# Reading a Tryptophan-Lined Groove: A Binder Design Walkthrough

The most distinctive feature of this site is a tryptophan: a broad, flat side chain at the end of a strand, with a glycine, a proline and a valine just after it. Beside it runs a sheet surface that mixes oily side chains with threonines and glutamines. A binder here has to cover the greasy parts while still satisfying the polar ones.

The target is a SnoaL-like domain-containing protein from Bacteroidota. The binder is a small helical protein of 82 residues. Every structure, contact and outcome below is computed by a model that scores predicted interfaces; none is measured.

Target sequence: MTPKNLLKALVLAVLTVNSSVAFSNNSHTPENLIKRDSTMKIQHYTEVVDNYIRFLNEKNLEGILSLFADNGSVEDPVGSKIISGKAGLREFYSGAVNIDLKLKRTGPVRVAGMEAAFPFQLLMEVNSIPTITDIIDVFRFDEEGKIVQMRAFWGPVNQRQATE

Starting binder sequence: MDEELREELYEIAKKAVEEFLEKNPDSPADGFKYTQLGFFLIWALEQGNEELIEKLIDNADPEEKEFFDSLLKAIREKAKKR

Modelled complex:
Amino acid sequence: MTPKNLLKALVLAVLTVNSSVAFSNNSHTPENLIKRDSTMKIQHYTEVVDNYIRFLNEKNLEGILSLFADNGSVEDPVGSKIISGKAGLREFYSGAVNIDLKLKRTGPVRVAGMEAAFPFQLLMEVNSIPTITDIIDVFRFDEEGKIVQMRAFWGPVNQRQATE
Amino acid sequence: MDEELREELYEIAKKAVEEFLEKNPDSPADGFKYTQLGFFLIWALEQGNEELIEKLIDNADPEEKEFFDSLLKAIREKAKKR
Repeated sequence: MTPKNLLKALVLAVLTVNSSVAFSNNSHTPENLIKRDSTMKIQHYTEVVDNYIRFLNEKNLEGILSLFADNGSVEDPVGSKIISGKAGLREFYSGAVNIDLKLKRTGPVRVAGMEAAFPFQLLMEVNSIPTITDIIDVFRFDEEGKIVQMRAFWGPVNQRQATE
Repeated sequence: MDEELREELYEIAKKAVEEFLEKNPDSPADGFKYTQLGFFLIWALEQGNEELIEKLIDNADPEEKEFFDSLLKAIREKAKKR
């Protein structure tokens, strides 16, 4: 097949061009760059949540602080005094790592825009009484992927004695 | 306990924590501790669990007992006005 050989070459060229164009051109377009950047941000925000939980469970104060922007803030619980800046955050989390507490994530991390929300349980003793607190934290990130704002949603209706 | 009372007790506990921290070393870590203590006391009150309330107070150190006394006084005063 002079014609058959030409047809095979055309089919191969079409398949190669389509695959090559799809991967190559998509990787260079602004829309592809935005989508790839968003996927990397979602993966990073999820890693920050996982590291936050792990560092608190490990009592790793420097690890916790490394996740925050220098001007980061904490409102824990929502409605309380907002704590801002590295010195304030250090005092806050120094207290947390001195408590025998355990965080257990109870569902998937939700990411929208530059924010991540996640449900977890805080297990600790309050005056030798085992307690469970159901909490949702929301992290807002800056453009460098650091936590710039943390808000913790919980109150008395979310607490109970662990021996239920 | 009705929802309006619960919201009032929540605000009373937040105020009690703020006032207590103003009188004692200003530490964000103490804010977390006393918020936990105050909110758990309110939860125990909602359950009507007098044994749990008694245990919580009996296990408290002198500073924590002072906090509980202030909080319970504020709660009692709110209840009288209702």

The tryptophan is target Trp154. In the starting model, binder helix 2 lies across the site. Its Phe39 and Thr35 cover target Trp154 and Pro77, while Phe32 reaches target Phe92, Ile99, Leu122 and Met124. Phe40 sits over target Val126, Ile129 and Thr131, and its backbone hydrogen-bonds to target Gln159. Binder Gln36 and Trp43 also hydrogen-bond at Gln159. Helix 3 adds Leu56 and Asn59 at target Asn127, and helix 1 brings Arg6 and Tyr10 to the stretch from Gly155 to Val157.

Each mutant is compared with the template, meaning the best design so far.

## 1. p.Gly31Arg

Binder Gly31, in helix 2, has no steady contact with the target. The edit puts a long, positively charged side chain there.

The edit is predicted to be neutral, so the template stays as it was. Arg31 reaches target Ile83 but also sits near target Lys81, which carries the same charge. A plausible reading is that the new contact and the charge repulsion roughly cancel.

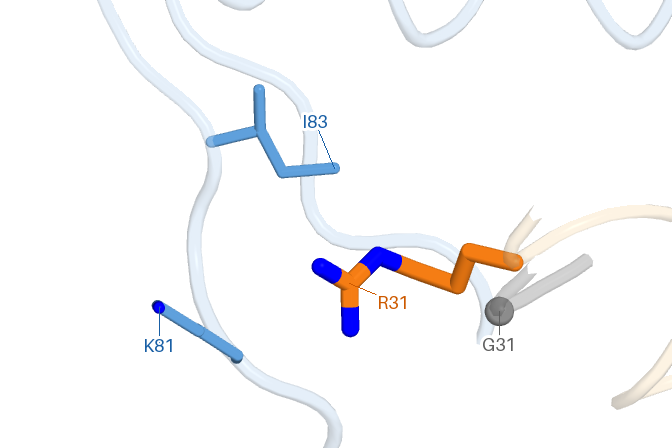
Close-up of p.Gly31Arg, with the old side chain in gray, the new one in orange and target Lys81 and Ile83 in blue. Here and below, any dashes link polar atoms that lie close in one sampled model; some don't hold up in repeat predictions, and the text doesn't count them.

## 2. p.Gln36Asp + p.Phe40Asn

Both residues are in helix 2. Binder Gln36 touches target Met124 and Trp154 and hydrogen-bonds to Gln159. Phe40 covers target Val126, Ile129, Thr131 and Gln161, and its backbone bonds to Gln159.

This mutant is a far poorer predicted binder and is dropped. The model gives no reliable placement, so its new contacts cannot be read. The likely problem is polarity, since one edit adds a negative charge and the other removes an aromatic ring from an oily patch. The pair does not show which matters more.

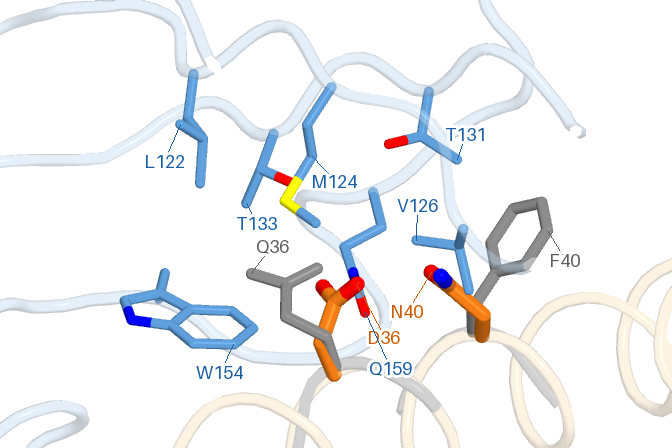
Close-up of p.Gln36Asp and p.Phe40Asn laid onto the earlier design's pose, near target Met124, Val126, Trp154 and Gln159.

## 3. p.Lys14Gly + p.Phe39Lys + p.Lys55Arg + p.Asn59Val

Binder Lys14, in helix 1, only grazes target Gly79. Phe39, in helix 2, covers target Pro77, Trp154, Gly155 and Pro156. In helix 3, Lys55 rests on target Ile129, and the Asn59 side chain hydrogen-bonds to the backbone of target Asn127.

The modelled interface deteriorates greatly, and the template is unchanged. Again there is no dependable pose to inspect. Replacing an aromatic ring with a charged chain beside target Trp154 is a reasonable suspect, but four edits arrive together and none can be blamed alone.

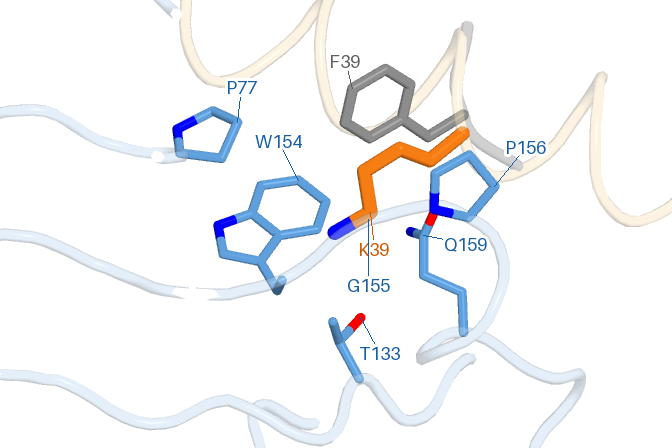
Close-up of p.Phe39Lys laid onto the earlier design's pose, near target Pro77, Trp154, Gly155 and Pro156.

## 4. p.Ala60Gly

Binder Ala60 is in the loop after helix 3, where it makes only slight contact with target Asn127. The edit removes its one small side-chain group.

The mutant is a better predicted binder, and p.Ala60Gly enters the template. Yet Gly60 has the same slight contact, and binder Leu37 even loses its touch on target Val126. The contacts do not explain the gain. Glycine's greater backbone freedom may suit this loop, but that is only a possibility.

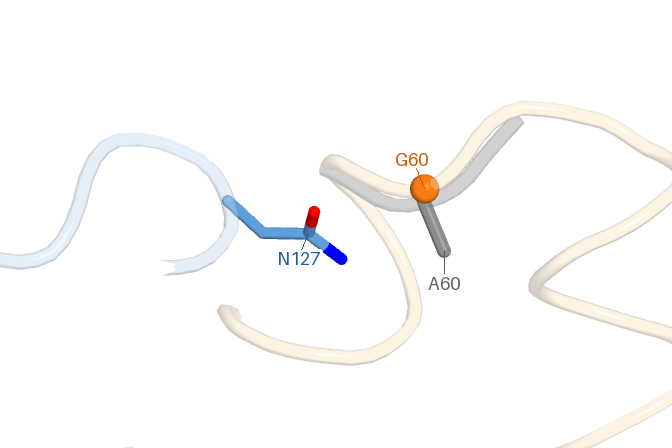
Close-up of p.Ala60Gly beside target Asn127.

## 5. p.Ser27Asp + p.Phe32Leu + p.Phe40Tyr + p.Leu56Tyr

Binder Ser27, in a loop, has no steady target contact. Phe32 meets target Phe92 and Ile99, and Phe40 covers Val126, Ile129 and Thr131. Leu56, in helix 3, touches target Asn127 and Ile129, with a backbone hydrogen bond to Asn127.

Together the edits are predicted to be strongly deleterious, and none is kept. The model cannot settle on a binding pose. Tyr40 would bring a polar hydroxyl group to a largely oily patch, which may hurt, though the other three edits could contribute just as much.

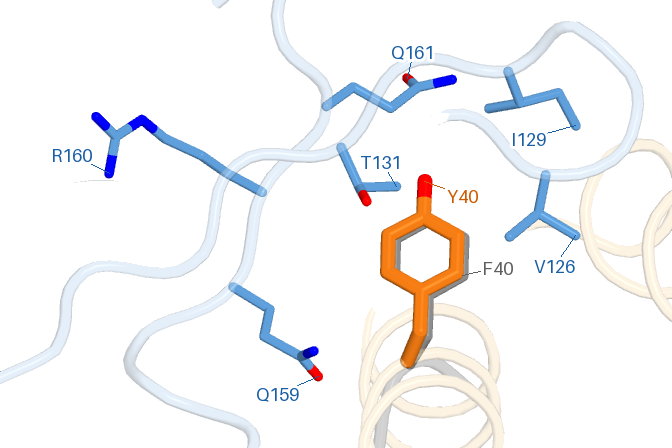
Close-up of p.Phe40Tyr near target Val126, Ile129, Thr131 and Gln159.

## 6. p.Trp43Arg

Binder Trp43, near the end of helix 2, lies against target Gln159, Arg160 and Gln161. Its side chain also hydrogen-bonds to the backbone of Gln159.

The exchange makes no clear difference to predicted binding, and Trp43 stays in the template. Arg43 keeps the hydrogen bond to the Gln159 backbone but shifts its other contacts to target Pro156 and Val157. Keeping that bond while trading one set of contacts for another may be why the result is level.

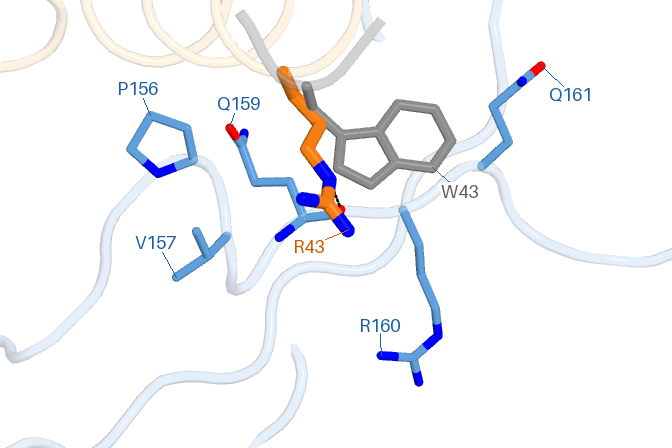
Close-up of p.Trp43Arg near target Pro156, Val157, Gln159, Arg160 and Gln161.

## 7. p.Asn59Ser

Binder Asn59, in helix 3, touches target Asn127 and hydrogen-bonds to its backbone through the side chain. Serine is also polar, but shorter.

This mutant is a poorer predicted binder, so Asn59 remains. Ser59 still hydrogen-bonds to target Asn127, but no longer to its backbone, and the broader contact is gone. Nearby, binder Glu64 loses its own hydrogen bond to Asn127. The shorter side chain probably cannot fill the same role.

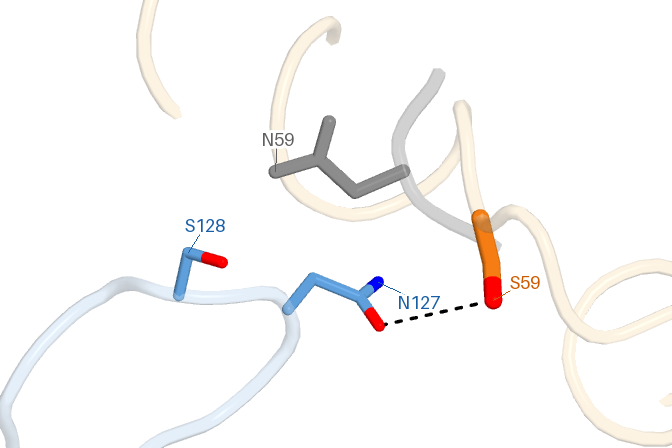
Close-up of p.Asn59Ser near target Asn127 and Ser128.

## 8. p.Phe68Asn

Binder Phe68, in helix 4, makes only marginal contact with target Asn127. The edit replaces a large oily ring with a small polar group.

Predicted binding falls sharply, and the edit is rejected. There is no trustworthy pose from which to read new contacts. So small a contact cannot account for so large a loss. Phe68 may matter more for holding the binder's own helices together, where an oily ring would be at home.

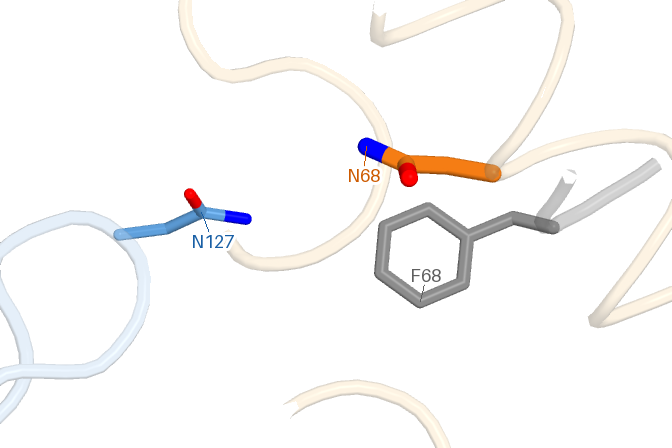
Close-up of p.Phe68Asn near target Asn127.

## 9. p.Gln36Trp + p.Asn59Tyr

Binder Gln36 touches target Met124 and Trp154 and hydrogen-bonds to Gln159. Asn59 holds the backbone of target Asn127. Both edits bring in large aromatic side chains.

The modelled interface deteriorates, and the template stands. Trp36 gains contacts with target Val126 and Thr131 and a hydrogen bond to Thr133, while Tyr59 moves to Val126 and gives up Asn127. Binder Thr35 loses target Trp154, and Phe40 loses Val126. The added bulk may be displacing its neighbors, but the two edits cannot be separated.

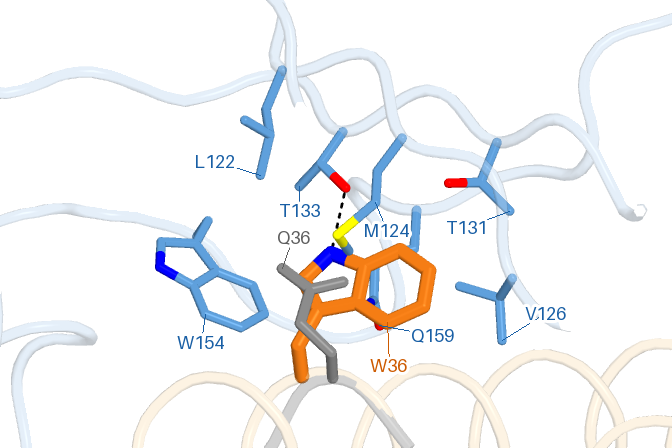
Close-up of p.Gln36Trp near target Met124, Val126, Thr131, Thr133 and Trp154.

## 10. p.Tyr10Gln

Binder Tyr10, in helix 1, lies against target Gly155 and Pro156. Glutamine takes away the aromatic ring and leaves a slimmer polar chain.

The edit is predicted to be beneficial, and p.Tyr10Gln joins p.Ala60Gly in the template. Gln10 keeps target Pro156 and releases Gly155. The ring therefore seems dispensable here, but a lost contact does not explain an improvement.

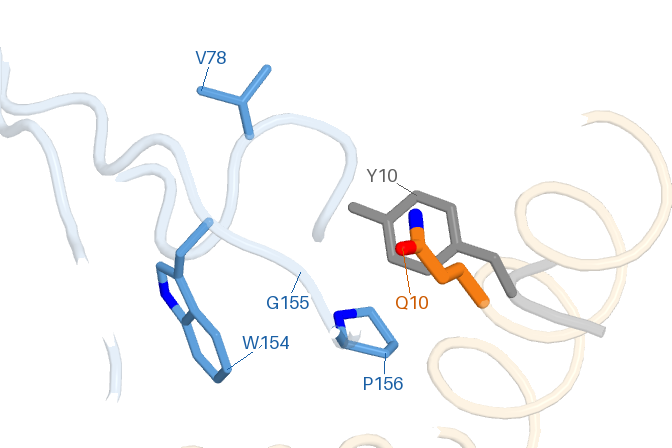
Close-up of p.Tyr10Gln near target Gly155 and Pro156.

## 11. p.Phe32Tyr + p.Gln36Glu + p.Phe40Asn + p.Glu64Tyr

In helix 2, binder Phe32 meets target Phe92, Ile99 and Leu122. Gln36 hydrogen-bonds to Gln159, and Phe40 covers Val126, Ile129, Thr131 and Gln161. Glu64, in helix 4, hydrogen-bonds to target Asn127.

The combination is a far poorer predicted binder, and all four edits are discarded. Its pose is too uncertain to interpret. The likeliest reason is polar or charged chemistry placed against oily target residues, though no single edit is isolated.

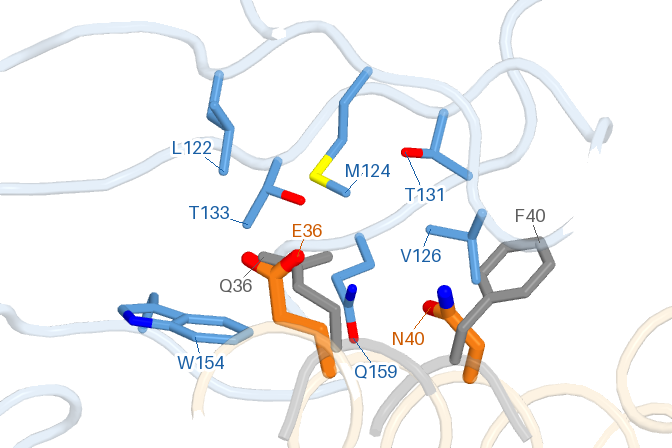
Close-up of p.Gln36Glu and p.Phe40Asn laid onto the earlier design's pose, near target Met124, Val126, Trp154 and Gln159.

## 12. p.Phe32Leu + p.Leu37Met

Binder Phe32 touches target Phe92, Ile99 and Leu122, while Leu37 only skims Val126 and Asn127. Both replacements are oily but not aromatic.

Predicted binding is essentially unchanged, so the template is too. Leu32 keeps only target Ile99, while Met37 settles on Val126. Binder Gln36 gains a hydrogen bond to Thr133, but Asn59 loses its bond to the Asn127 backbone. Gains and losses appear to balance, with both replacements preserving oily character.

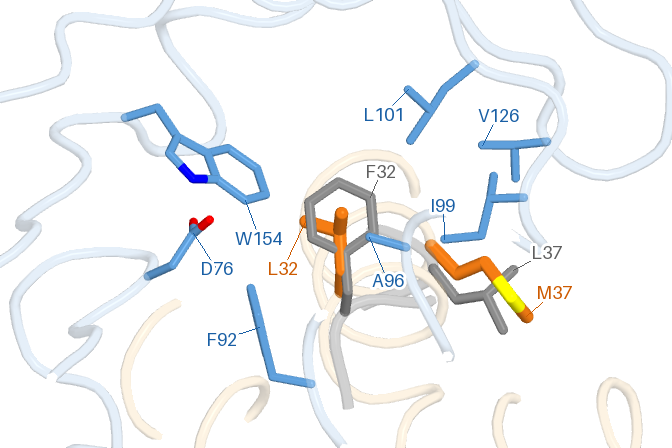
Close-up of p.Phe32Leu and p.Leu37Met near target Phe92, Ile99, Leu101 and Val126.

## 13. p.Arg6Met + p.Gly31Arg + p.Trp43Arg + p.Leu52Ala

Binder Arg6, in helix 1, just reaches target Val157, and Gly31 has no steady contact. Trp43 touches target Pro156, Gln159, Arg160 and Gln161 and hydrogen-bonds to the Gln159 backbone. Leu52, in helix 3, rests on Ile129 and Gln161.

This mutant is a better predicted binder, and all four edits enter the template. Met6 now covers target Pro156 and Val157, and Arg43 joins it there while keeping its bond to the Gln159 backbone. Arg31 reaches Ile83 near Lys81, and Ala52 has only faint contact. Oily Met6 suits that proline and valine, but the gain belongs to the group: the two arginine edits were each neutral alone on earlier templates.

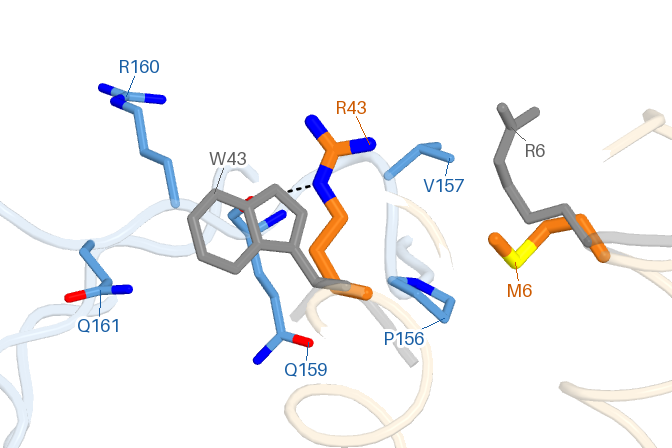
Close-up of p.Arg6Met and p.Trp43Arg near target Pro156, Val157 and Gln159.

## 14. p.Thr35Ile + p.Phe39Glu + p.Arg43Tyr + p.Ala52Ser

Binder Thr35 touches target Pro77 and Trp154, and Phe39 covers those two plus Gly155 and Pro156. Arg43 reaches Pro156 and Val157 and bonds to the Gln159 backbone. Ala52 lies only loosely against Ile129 and Gln161.

The modelled interface deteriorates badly, and the template is retained. Ile35 keeps its predecessor's contacts, and Ser52 gains a hydrogen bond to Gln161. Glu39, however, loses Pro77 and Gly155, and Tyr43 loses Val157 and the backbone bond. A negative charge in the oily spot beside Trp154 is a likely contributor, though not a proven sole cause.

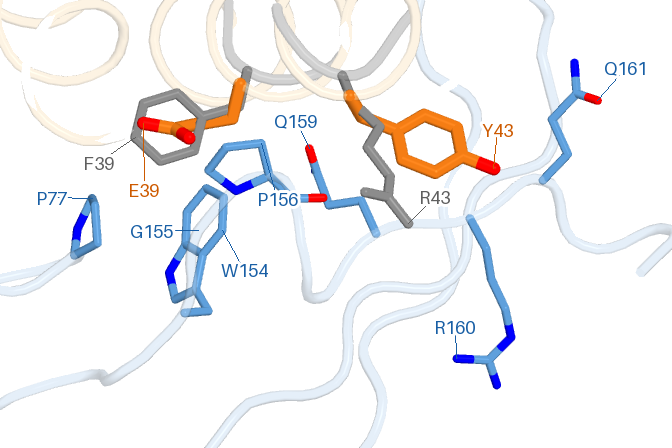
Close-up of p.Phe39Glu and p.Arg43Tyr near target Pro77, Trp154, Pro156 and Gln159.

## 15. p.Phe40Leu

Binder Phe40 covers target Val126, Ile129 and Gln161, with its backbone hydrogen-bonded to Gln159. Leucine is still oily, but smaller and without a ring.

The mutant is a poorer predicted binder, and Phe40 is kept. Leu40 touches Val126, Thr131 and Gln159 but loses Ile129, Gln161 and the backbone hydrogen bond. Binder Lys55 gains a hydrogen bond to the backbone of target Ser128, apparently too little to compensate. Oily character alone does not seem enough here; the larger ring probably covers the patch better.

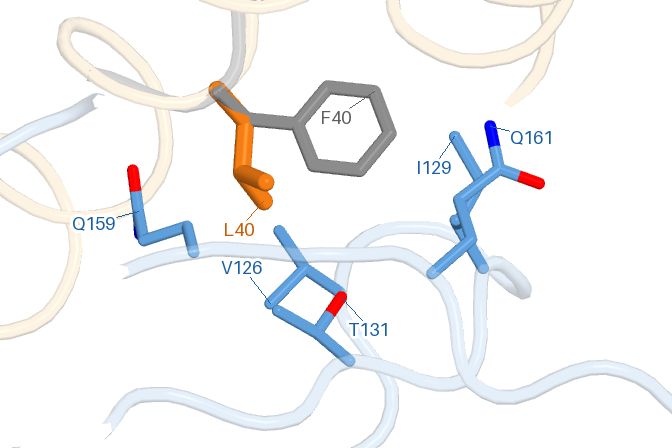
Close-up of p.Phe40Leu near target Val126, Ile129, Thr131, Gln159 and Gln161.

## 16. p.Pro28Glu + p.Ala29Gly

Binder Pro28 and Ala29 are in the loop before helix 2. In the current template, neither has a steady target contact.

The pair is predicted to be beneficial, and both edits are carried forward. Glu28 now lies against target Glu91, and Gly29 lightly touches Glu91 and Gly95. Binder Phe32 regains target Phe92 but gives up Leu101. Two negative charges side by side should repel, so the contacts do not account for the gain, nor can it be assigned to either edit.

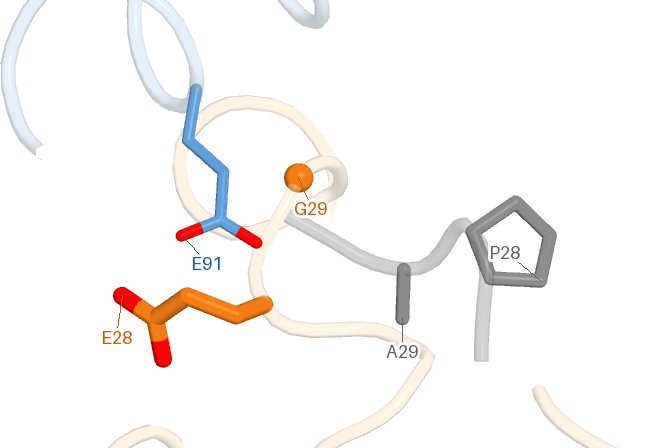
Close-up of p.Pro28Glu and p.Ala29Gly near target Glu91, with the old binder laid onto the new pose.

## 17. p.Ile12Val

Binder Ile12, in helix 1, has no steady contact with the target. Valine is slightly smaller and equally oily.

The edit is predicted to be neutral, and Ile12 stays. Val12 also makes no steady contact, although binder Met6 loses its hold on target Pro156 and Val157. The mild nature of the swap fits the level result, but the contacts do not show why losing Met6's carries no visible penalty.

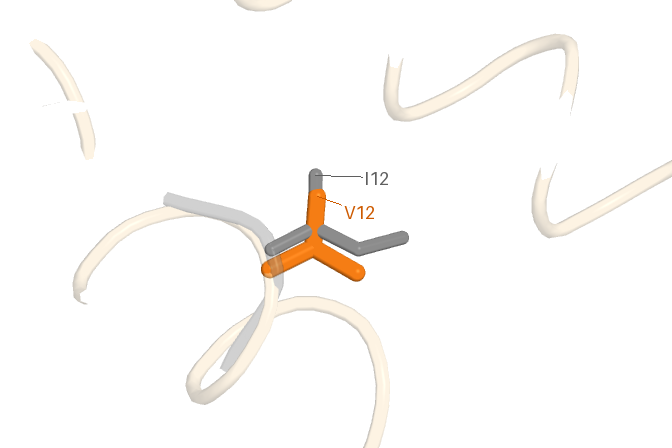
Close-up of p.Ile12Val, with no target residue near enough to be drawn.

## 18. p.Arg31Asn

Binder Arg31, in helix 2, lies along target Lys81 despite their matching charges. Asparagine is shorter and uncharged.

Predicted binding becomes far poorer, and Arg31 remains. Asn31 touches target Phe92 instead of Lys81. Losing the long side chain's reach may matter more than relieving the charge repulsion. Even so, the size of the drop is surprising, because glycine and arginine were level here in the starting design.

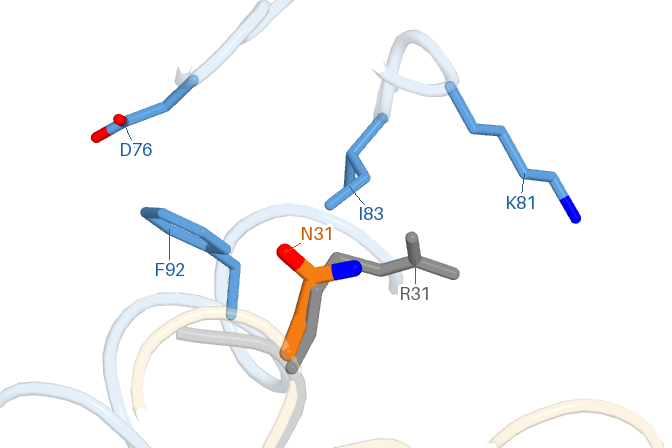
Close-up of p.Arg31Asn near target Lys81, Ile83 and Phe92.

## The best design

The overall best is the template carrying p.Arg6Met, p.Tyr10Gln, p.Pro28Glu, p.Ala29Gly, p.Gly31Arg, p.Trp43Arg, p.Leu52Ala and p.Ala60Gly. It is a far better predicted binder than the starting design, and its modelled interface is confident. Whether it binds in reality is unknown.

Final binder sequence: MDEELMEELQEIAKKAVEEFLEKNPDSEGDRFKYTQLGFFLIRALEQGNEEAIEKLIDNGDPEEKEFFDSLLKAIREKAKKR

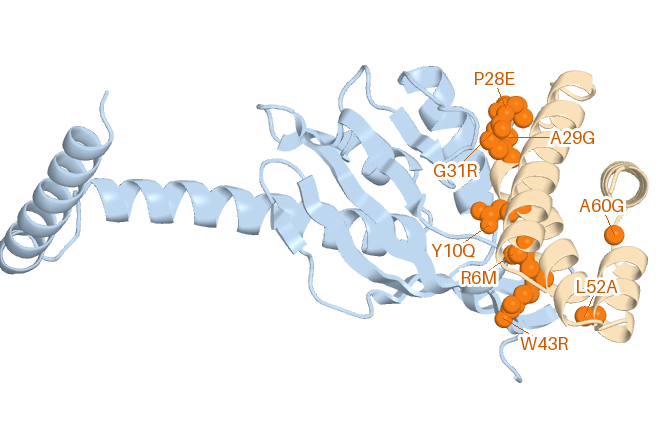
The whole final complex, with the target in pale blue, the binder in pale orange and the side chains that differ from the start as orange spheres.

## What this target wants from a binder

The predictions favor an aromatic, oily face on helix 2. Position 40 is the clearest case: phenylalanine covers target Val126 and Ile129, leucine alone is poorer, and the mutants with asparagine or tyrosine there all fare far worse, though always alongside other edits. Position 39 also favors phenylalanine against target Pro77, Trp154 and Pro156. Lysine and glutamate there both appear in strongly deleterious combinations. Position 32 looks more tolerant, since leucine is neutral in one pairing, but it still calls for an oily side chain.

Polar anchors matter between these patches. Glutamine at position 36 suits target Met124, Trp154 and Gln159 together; mutants with acidic residues or tryptophan there do worse, again in company. Asparagine at position 59 is favored for holding the backbone of target Asn127, and serine alone is a poorer substitute. At position 43, tryptophan and arginine both bond to the Gln159 backbone and score alike when exchanged singly.

At the edge near target Pro156, glutamine at position 10 is favored over tyrosine, and methionine at position 6 is a sensible oily partner, though untested alone. Arginine at position 31 is worth keeping in the final context. Glycine at position 60 helps, as does the Glu28 and Gly29 pair, for reasons the contacts leave open.

What to avoid is charge or added polarity against the oily patches, bulk that may crowd Gln36's neighbors, and the loss of Phe68, which seems to matter far beyond its slight contact with the target.